# Fitting a helical minibinder to molybdopterin adenylyltransferase

The surface this binder covers on bacterial molybdopterin adenylyltransferase is built mainly from two helical stretches, with an arginine from a nearby strand alongside. Alanines and a glycine leave room for close packing, while acidic and basic side chains offer partners for salt bridges and hydrogen bonds.

Target sequence: MRVGILTISDLGAVGQRADTSGDAILDWAAERGYEVVVRSIVADETDRIAGKLARWADSNEVDVVLTTGGTGLTERDVTPEATAAILEREAEGIAEAIRAASGPGFPRAWLSRGRAGTRGKTLIVNLPGSTNGVNEGLAVLAQFLDHAVDLLRGADTGHQAPETASHG

Starting binder, 75 residues: SRAERRRRIRRMMRLVRRILRRTERSEREGERLKAARNEATSEEEIARQDDQMRDLVHLRGVLLRKLRRLRRALQ

A model of the two together, with the target as the first chain:
Amino acid sequence: MRVGILTISDLGAVGQRADTSGDAILDWAAERGYEVVVRSIVADETDRIAGKLARWADSNEVDVVLTTGGTGLTERDVTPEATAAILEREAEGIAEAIRAASGPGFPRAWLSRGRAGTRGKTLIVNLPGSTNGVNEGLAVLAQFLDHAVDLLRGADTGHQAPETASHG
Amino acid sequence: SRAERRRRIRRMMRLVRRILRRTERSEREGERLKAARNEATSEEEIARQDDQMRDLVHLRGVLLRKLRRLRRALQ
């Protein structure tokens, strides 16, 4: 599996904050045997986020993009809007599952406006900005991420499906 | 019905306006990056700004294709 990691952080983008949440995603991907093929930090600007997401998805070199940061309620929290602008299909259940996993033990998780969905053959998932939120979201994703990516890759190769169903 | 068609057209026009605003913001951001690149003093800064410019150029293409699709749906 080929992973892209995008950290959304005004301070991180200018080198004034360590990217601990992005590092958590990197470590998790390594533990699962995934390859991180791209990684970047961008400021909390809608067009920078949307442009990076779209270019990575449209490259056909990334199976999943995991974002961290910019999903709260402040005016600078624009990751959900930037993500929605370039998604082709929304997967609301993924974002709901991530919030639900944290919500009972950490009610502030219900304030997250993170989204998830697809563009081409790439799954895009917004994770919270905190390392704890990232780890909880990754635990949810681990349950179905391989299958979700397999479905996206198989959708383009459906013409090569075996003839077992058509000869009934 | 005519009322359902009018609601659909209004919704599509809101989407068109949103795309136009995003396109305009992308153009202004591109101009800011171009100016910052002209003032850059390190190869790392130039490379970062060129990468961001590639992202904005790509986004503009995405937005323009989306706009063309919505315009066809309005016809």
């Amino acid at each position: 599996m080929r992973v892209g990691i995008l950290t959304i952080s005004d301070l991180g983008a200018v080198g004034q904050r360590a990217d601990t949440s992005g590092d958590a995603i990197l470590d998790w991907a390594a533990e699962r045997g995934y390859e991180v093929v791209v990684r970047s930090i961008v400021a909390d600007e809608t067009d920078r986020i949307a442009g990076k997401l779209a270019r990575w998805a449209d490259s056909n070199e990334v199976d999943v993009v995991l974002t961290t940061g910019g999903t709260g309620l402040t005016e600078r929290d624009v990751t959900p809007e930037a993500t929605a602008a370039i998604l082709e299909r929304e997967a609301e259940g993924i974002a709901e599952a991530i919030r639900a996993a944290s919500g009972p033990g950490f009610p502030r998780a219900w304030l997250s406006r993170g989204r998830a969905g697809t563009r081409g053959k790439t799954l895009i998932v917004n994770l919270p900005g905190s390392t704890n939120g990232v780890n909880e979201g990754l635990a949810v994703l681990a349950q179905f991420l391989d299958h979700a990516v397999d479905l996206l890759r198989g959708a383009d190769t459906g013409h090569q499906a075996p003839e077992t169903a058509s000869h009934g | 019905s005519r009322a359902e068609r009018r609601r659909r057209i209004r919704r599509m026009m809101r989407l068109v306006r949103r795309i136009l605003r995003r396109t305009e913001r992308s153009e202004r951001e591109g101009e800011r990056l171009k100016a910052a690149r002209n003032e850059a003093t390190s190869e790392e800064e130039i490379a970062r700004q060129d990468d961001q410019m590639r992202d904005l150029v790509h986004l503009r293409g995405v937005l323009l294709r989306k706009l063309r699709r919505l315009r066809r749906a309005l016809q």

Nothing here has been assayed; every structure and every effect on binding is a model's prediction.

The binder has two helices, and the second makes most of the starting contacts. Its Leu59 rests on target Asp47, Ala50 and Gly51, His58 hydrogen-bonds to target Asp58, and Asp51 and Asp55 pair with target Lys52 and Arg55.

Each variant is built on and compared with the best design so far, called the reference. Residues belong to the binder unless marked as the target's.

## 1. Arg54→Trp + Asp55→Trp + Val62→Trp

Is binding lost with these three tryptophans? No, predicted binding is about the same, and the starting design remains the reference.

Trp62 reaches target Ala85 and Ile86 as well as Arg119, and replacing Arg54 removes a positive charge beside target Arg55. However, Trp55 gives up the salt bridges to target Lys52 and Arg55. The binder shifts, bringing Met12 and Leu15 onto the target and taking Leu56 off it. Gains and losses may cancel.

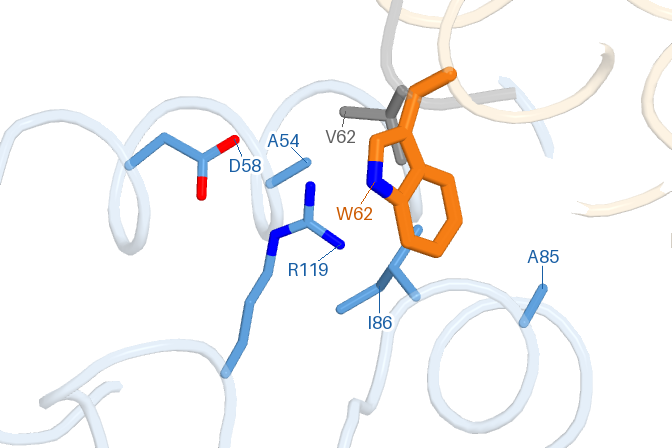
Val62→Trp beside target Ala54, Asp58, Ala85, Ile86 and Arg119, with the old side chain gray, the new one orange and target residues blue. The close-ups each come from a single predicted structure, whose polar contacts are dashed; only those that persist from model to model count as bonds in the text.

## 2. Glu29→Tyr + Asp51→Tyr

Do these two tyrosines give better affinity than the reference has? Yes, predicted affinity is far better, and this variant becomes the reference.

Glu29 loses its salt bridge to target Arg48, Asp51 loses its bridges to target Lys52 and Arg55, and neither tyrosine finds a lasting partner. Instead the binder resettles, with Met12 against target Ala84, Leu15 against target Glu81 and Ile19 against target Thr46. That first-helix packing may contribute, but the tyrosines' own contacts do not explain the gain.

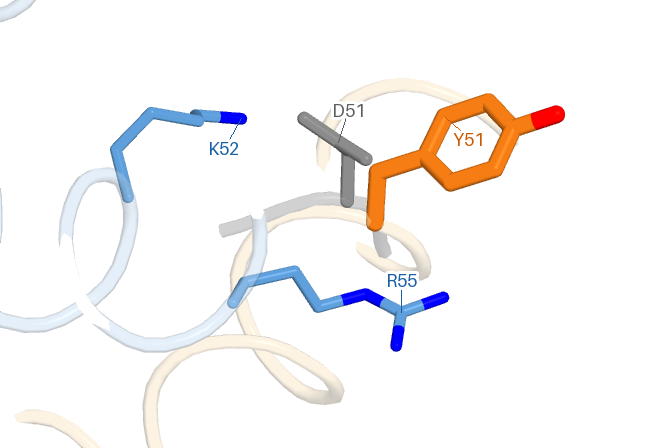
Asp51→Tyr with target Lys52 and Arg55.

## 3. Leu56→Lys + His58→Ser + Leu59→Asp

Is this set of changes favorable for binding? No, it is predicted to be strongly unfavorable, and the reference stands.

The variant cannot be placed reliably, so its contacts are unknown. In the reference, both leucines touch target Asp47, Leu59 also covers target Ala50 and Gly51, and His58 lies across target Ala54, Arg55 and Asp58. Putting a carboxylate beside target Asp47 could be costly, and serine offers much less surface than histidine.

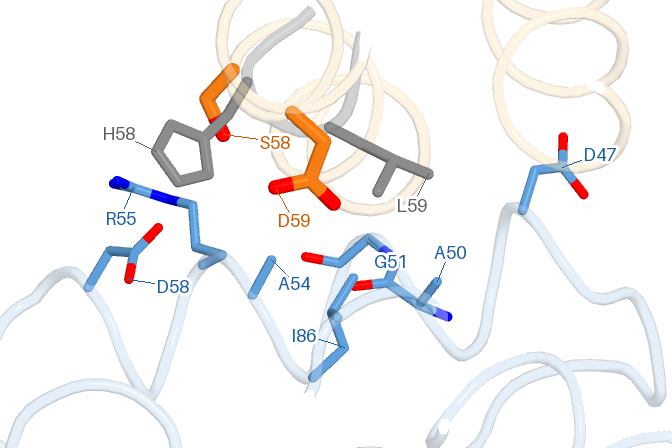
Leu59→Asp + His58→Ser overlaid on the reference pose, with target Asp47, Ala50, Gly51, Ala54, Arg55 and Asp58.

## 4. Gln52→Arg + Lys66→Arg

Are these two arginines harmful or helpful? Neither, according to the prediction, so they are not kept.

Like the lysine, Arg66 hydrogen-bonds to the backbone of target Ala84, Ala85 and Leu87. Arg52 trades a hydrogen bond to target Arg48 for a close approach of like charges, while Val16 gains contact with target Ala85. Any repulsion seems to be small or offset.

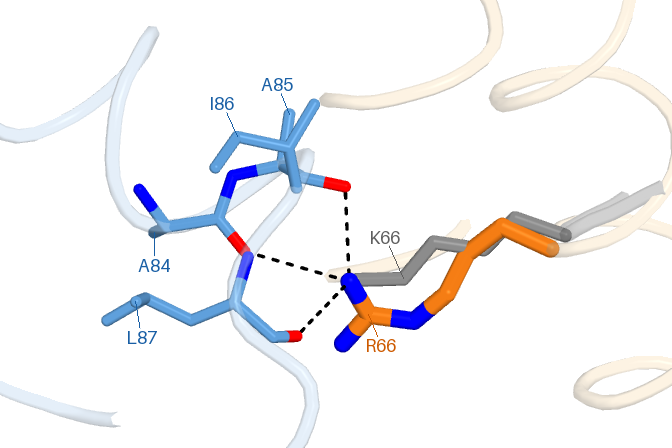
Lys66→Arg with target Ala84, Ala85, Ile86 and Leu87.

## 5. Arg54→His + Leu63→Tyr

Is this variant a stronger binder than the reference? No, it is predicted to be much weaker and is dropped.

His54 eases the like-charge pairing with target Arg55, but Tyr63 only grazes target Asp47, Ala50 and Ala85. The binder moves, and Met12, Leu15 and Ile19 lose their packing. Perhaps the larger ring at 63 pushes the first helix away, though the two changes cannot be separated.

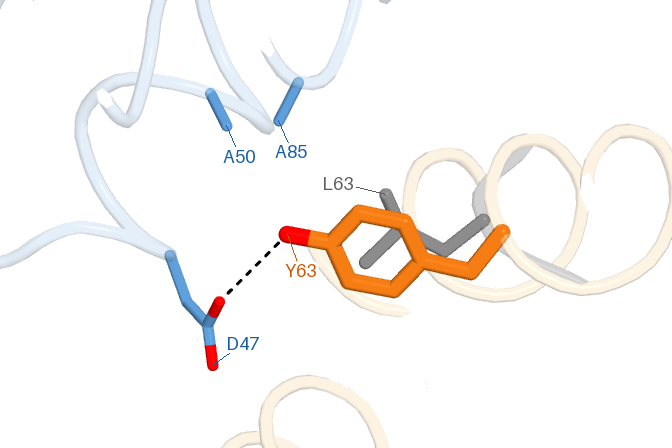
Leu63→Tyr with target Asp47, Ala50 and Ala85.

## 6. Leu15→Tyr + Val16→Tyr + Arg22→His

For binding, is this trio an improvement or a regression? A large predicted regression, so the reference stays.

Both tyrosines lie against target Ala85, and Tyr15 hydrogen-bonds to the backbone of target Glu81. Meanwhile, His22 lacks the arginine's salt bridge to target Glu45, and target Ala84 loses both its packing with Met12 and its hydrogen bond from Lys66. New contacts in one place can come with losses nearby.

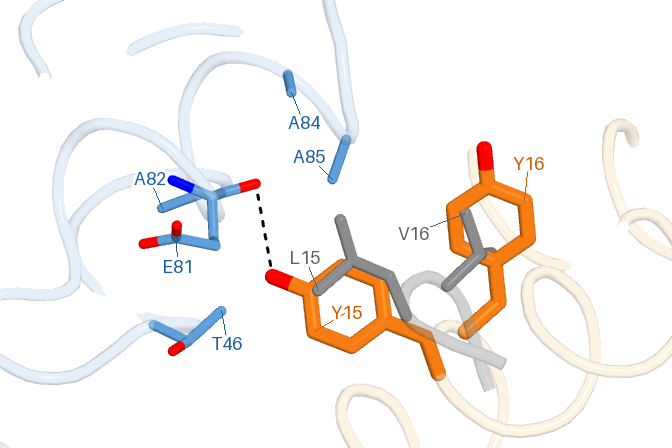
Leu15→Tyr + Val16→Tyr with target Thr46, Glu81, Ala82, Ala84 and Ala85.

## 7. Leu15→Tyr + Arg22→Gly + Leu56→His

Does binding suffer with this combination? Yes, predicted binding falls sharply, and none of it is kept.

Tyr15 still rests on target Glu81, and His56 adds a hydrogen bond to target Asp47. Gly22 has no side chain to pair with target Glu45 and hardly meets target Asp47. These modest differences do not clearly account for so large a drop.

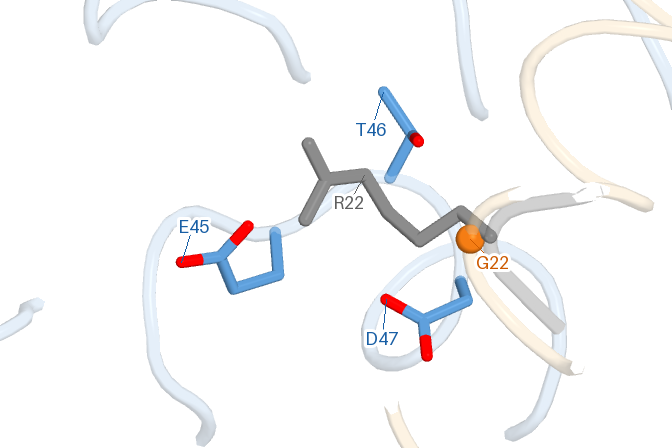
Arg22→Gly with target Glu45, Thr46 and Asp47.

## 8. Leu15→Val + Arg22→Leu + Asp55→Asn

Do these changes raise affinity above the reference's? No, expected affinity is far poorer, and the variant is set aside.

No dependable bound arrangement emerges. The changes remove the charges that pair Arg22 with target Glu45 and Asp55 with target Lys52 and Arg55, and they shorten the side chain lying on target Glu81. Weakening the contacts of both helices at once may be too much.

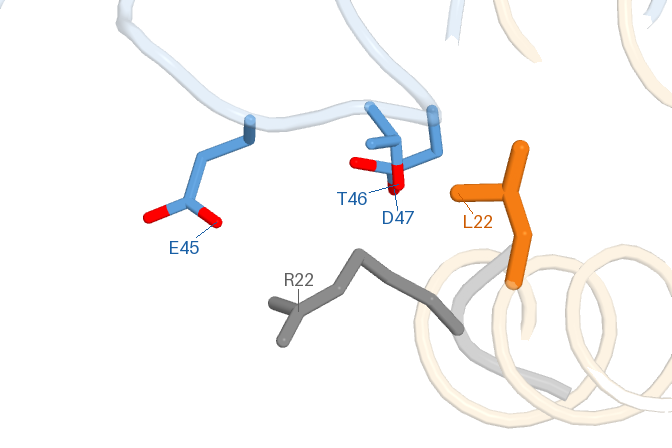
Arg22→Leu overlaid on the reference pose, with target Glu45, Thr46 and Asp47.

## 9. Arg22→Ser + Glu43→Gln + Val57→Thr

Would these three polar replacements favor binding? They are predicted to be neutral, leaving the reference in place.

Ser22 gives up the salt bridge to target Glu45 but hydrogen-bonds to target Asp47, and Leu15 gains contact with target Ala85. Positions 43 and 57 have no persistent partner before or after. Arginine at 22 therefore appears replaceable, which casts more suspicion on the Leu15 changes in variants 6 to 8.

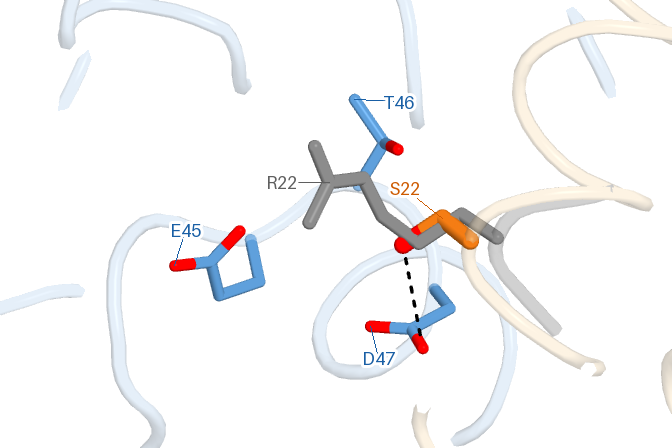
Arg22→Ser with target Glu45, Thr46 and Asp47.

## 10. Thr23→Arg + Gln52→Glu + Val62→Tyr

Does this set help or harm? It does great harm to predicted binding and is discarded.

In the reference, Thr23 brushes target Asp47, Gln52 hydrogen-bonds to target Arg48, and Val62 leans on target Arg119. The variant's position is too uncertain to show what replaces these contacts. Bulk at 62 is not a sufficient explanation, since variant 1 accommodates tryptophan there.

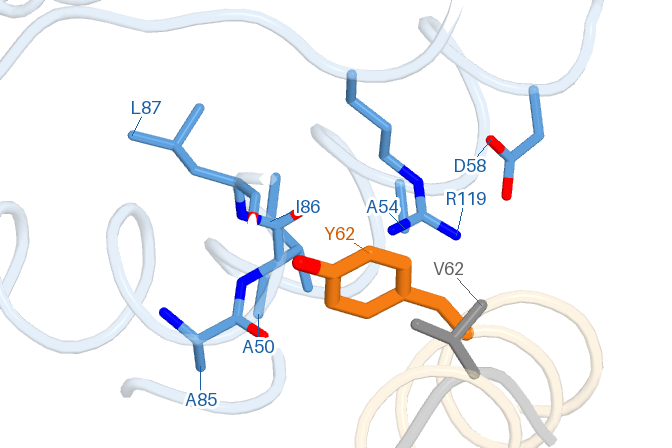
Val62→Tyr overlaid on the reference pose, with target residues including Ala54, Asp58, Ile86 and Arg119.

## 11. His58→Met + Leu63→Trp

Does this pair make a stronger binder? No, a much weaker one in the prediction, so the reference holds.

The model finds no convincing fit. Methionine cannot reproduce the histidine's hydrogen bond to target Asp58, and tryptophan adds considerable bulk where Leu63 only skims target Ala85. Either could be responsible, echoing variants 3 and 5.

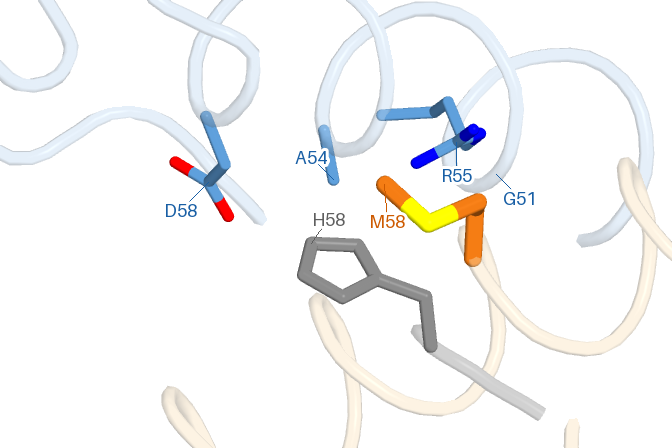
His58→Met overlaid on the reference pose, with target Gly51, Ala54, Arg55 and Asp58.

## 12. Leu15→Arg + Leu59→Asn + Val62→Leu

Is this variant a step forward or back? A long step back in computed binding, and it is not retained.

With no trustworthy placement, only the old contacts offer clues: Leu15 on target Glu81, Leu59 over target Asp47, Ala50 and Gly51, and Val62 on target Arg119. Swapping both leucines for polar residues plausibly costs each helix some hydrophobic packing.

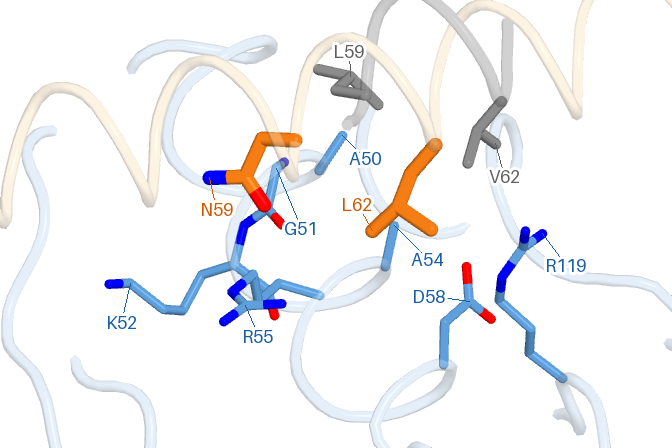
Leu59→Asn + Val62→Leu overlaid on the reference pose, with target residues including Ala50, Gly51, Ala54 and Arg119.

## 13. Arg22→Lys + Ser26→Gly + Tyr51→Asp

Is binding lost with these three changes? No, predicted binding improves, and this variant becomes the reference.

Restoring Asp51 brings back its salt bridges to target Lys52 and Arg55, and Asp55 again nestles against target Lys52. Lys22 keeps the bridge to target Glu45, while Gly26 gives up a hydrogen bond to target Asp47. The recovered charge pairing is a likely contributor, although it is not tested alone.

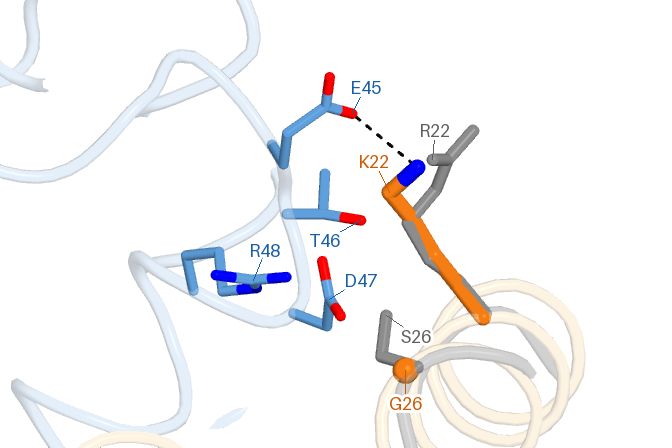
Arg22→Lys + Ser26→Gly with target Glu45, Thr46, Asp47 and Arg48.

## 14. Arg17→Gln + Glu39→Arg + Gln75→Arg

Does this trio give better affinity than the new reference has? No, modelled affinity is about equal, and the changes are left behind.

Position 17 lies on the first helix, and 39 and 75 are in loops. None engages the target consistently with either side chain, which probably explains the indifference.

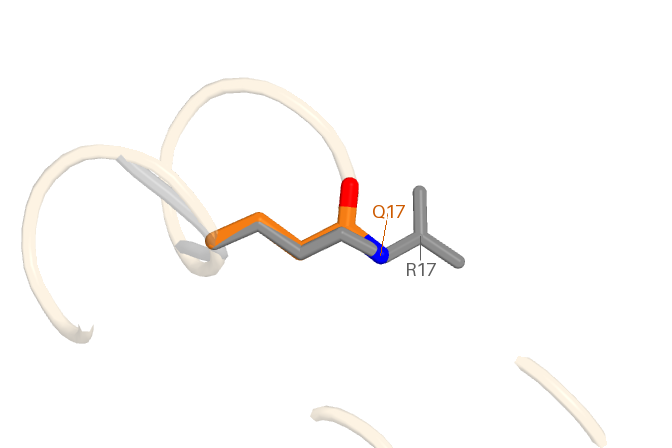
Arg17→Gln, with no target residue close enough to draw.

## 15. Tyr29→Glu + Ala73→Met

Is this pair favorable for binding? It is predicted to be neither favorable nor harmful, so the reference is unchanged.

Tyr29 only brushes target Arg48, and the restored glutamate forms no stable contact. Position 73 has no regular partner either way. Although Tyr29 arrives with the large gain in variant 2, it seems dispensable in this setting.

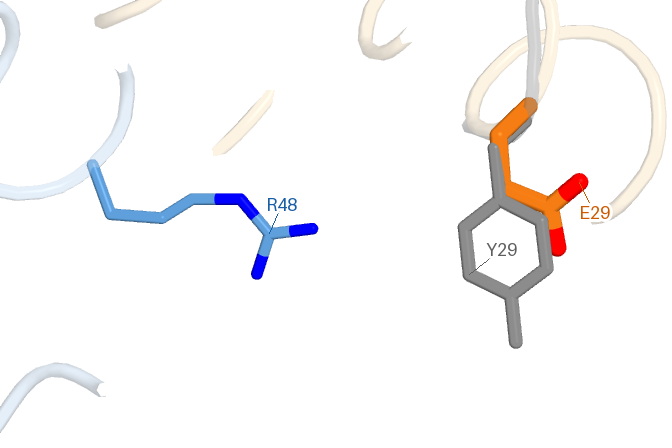
Tyr29→Glu with target Arg48.

## 16. His58→Asn + Leu59→Gln

Are these two amides harmful or helpful? Very harmful, by prediction, and they are not adopted.

Gln59 keeps the leucine's neighbors and adds hydrogen bonds to the backbone of target Asp47 and Gly51. Asn58, however, scarcely reaches target Ala54, Arg55 and Asp58, and the histidine's hydrogen bond is gone. The new bonds may not repay that loss plus the cost of stripping water from a polar group at 59.

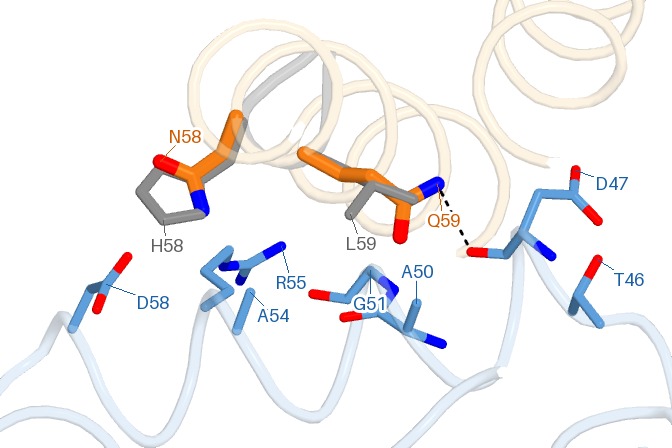
Leu59→Gln + His58→Asn with target Asp47, Ala50, Gly51, Ala54, Arg55 and Asp58.

## 17. Gln52→Thr + Lys66→Leu

Is this variant a stronger binder than the reference? No, it is predicted to be roughly equivalent, and the reference remains.

Thr52 still touches target Arg48 but no longer hydrogen-bonds to it. Leu66 loses the lysine's bonds to the backbone of target Ala84, Ala85 and Leu87. These bonds may be worth little overall, perhaps because water can satisfy the same groups.

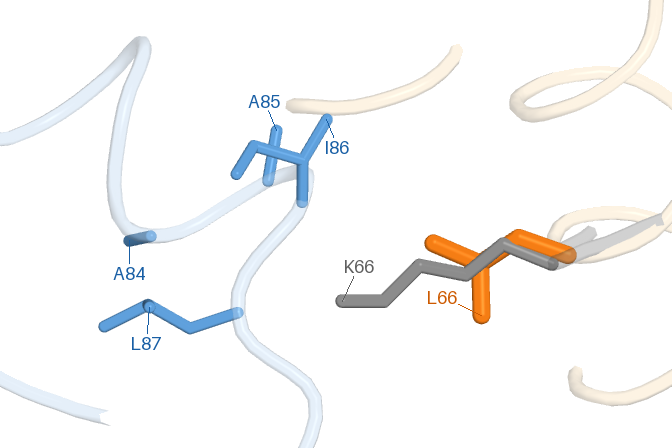
Lys66→Leu with target Ala84, Ala85, Ile86 and Leu87.

## What this target wants from a binder

The best design is variant 13, predicted to bind far better than the start. It carries Arg22→Lys + Ser26→Gly + Glu29→Tyr, with position 51 back to its original aspartate.

Final sequence: SRAERRRRIRRMMRLVRRILRKTERGERYGERLKAARNEATSEEEIARQDDQMRDLVHLRGVLLRKLRRLRRALQ

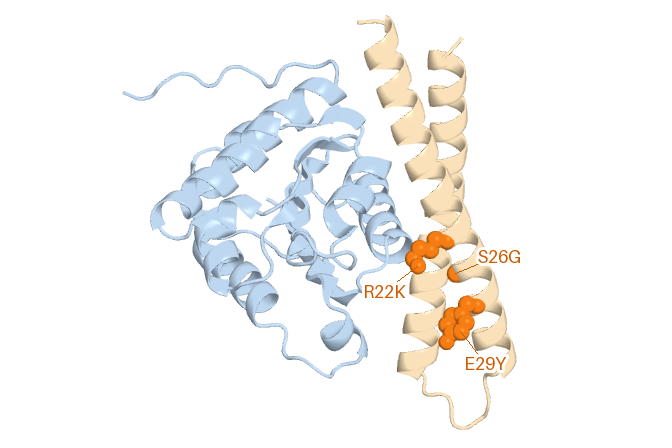
The final complex, with the target pale blue, the binder pale orange and side chains that differ from the start as orange spheres.

The predictions favor an interface centered on the second helix: a nonpolar leucine at 59 over target Ala50 and Gly51, and a histidine at 58 that both packs and hydrogen-bonds to target Asp58. On the first helix they favor leucine at 15 against target Glu81, accompanied by Ile19 on target Thr46. Every variant that alters 15, 58 or 59 fares far worse, though always with other changes present.

Around this center, aspartates at 51 and 55 complement target Lys52 and Arg55, and Lys22 complements target Glu45, although none of these salt bridges appears indispensable. Positions 52 and 66 accept some quite different side chains, and changes confined to positions away from the interface make little difference.

The predictions argue against polar replacements for Leu59, giving up the ring at 58, resizing Leu15 and putting large aromatics at 63. They favor preserving the close fit of both helices over adding hydrogen bonds at its expense.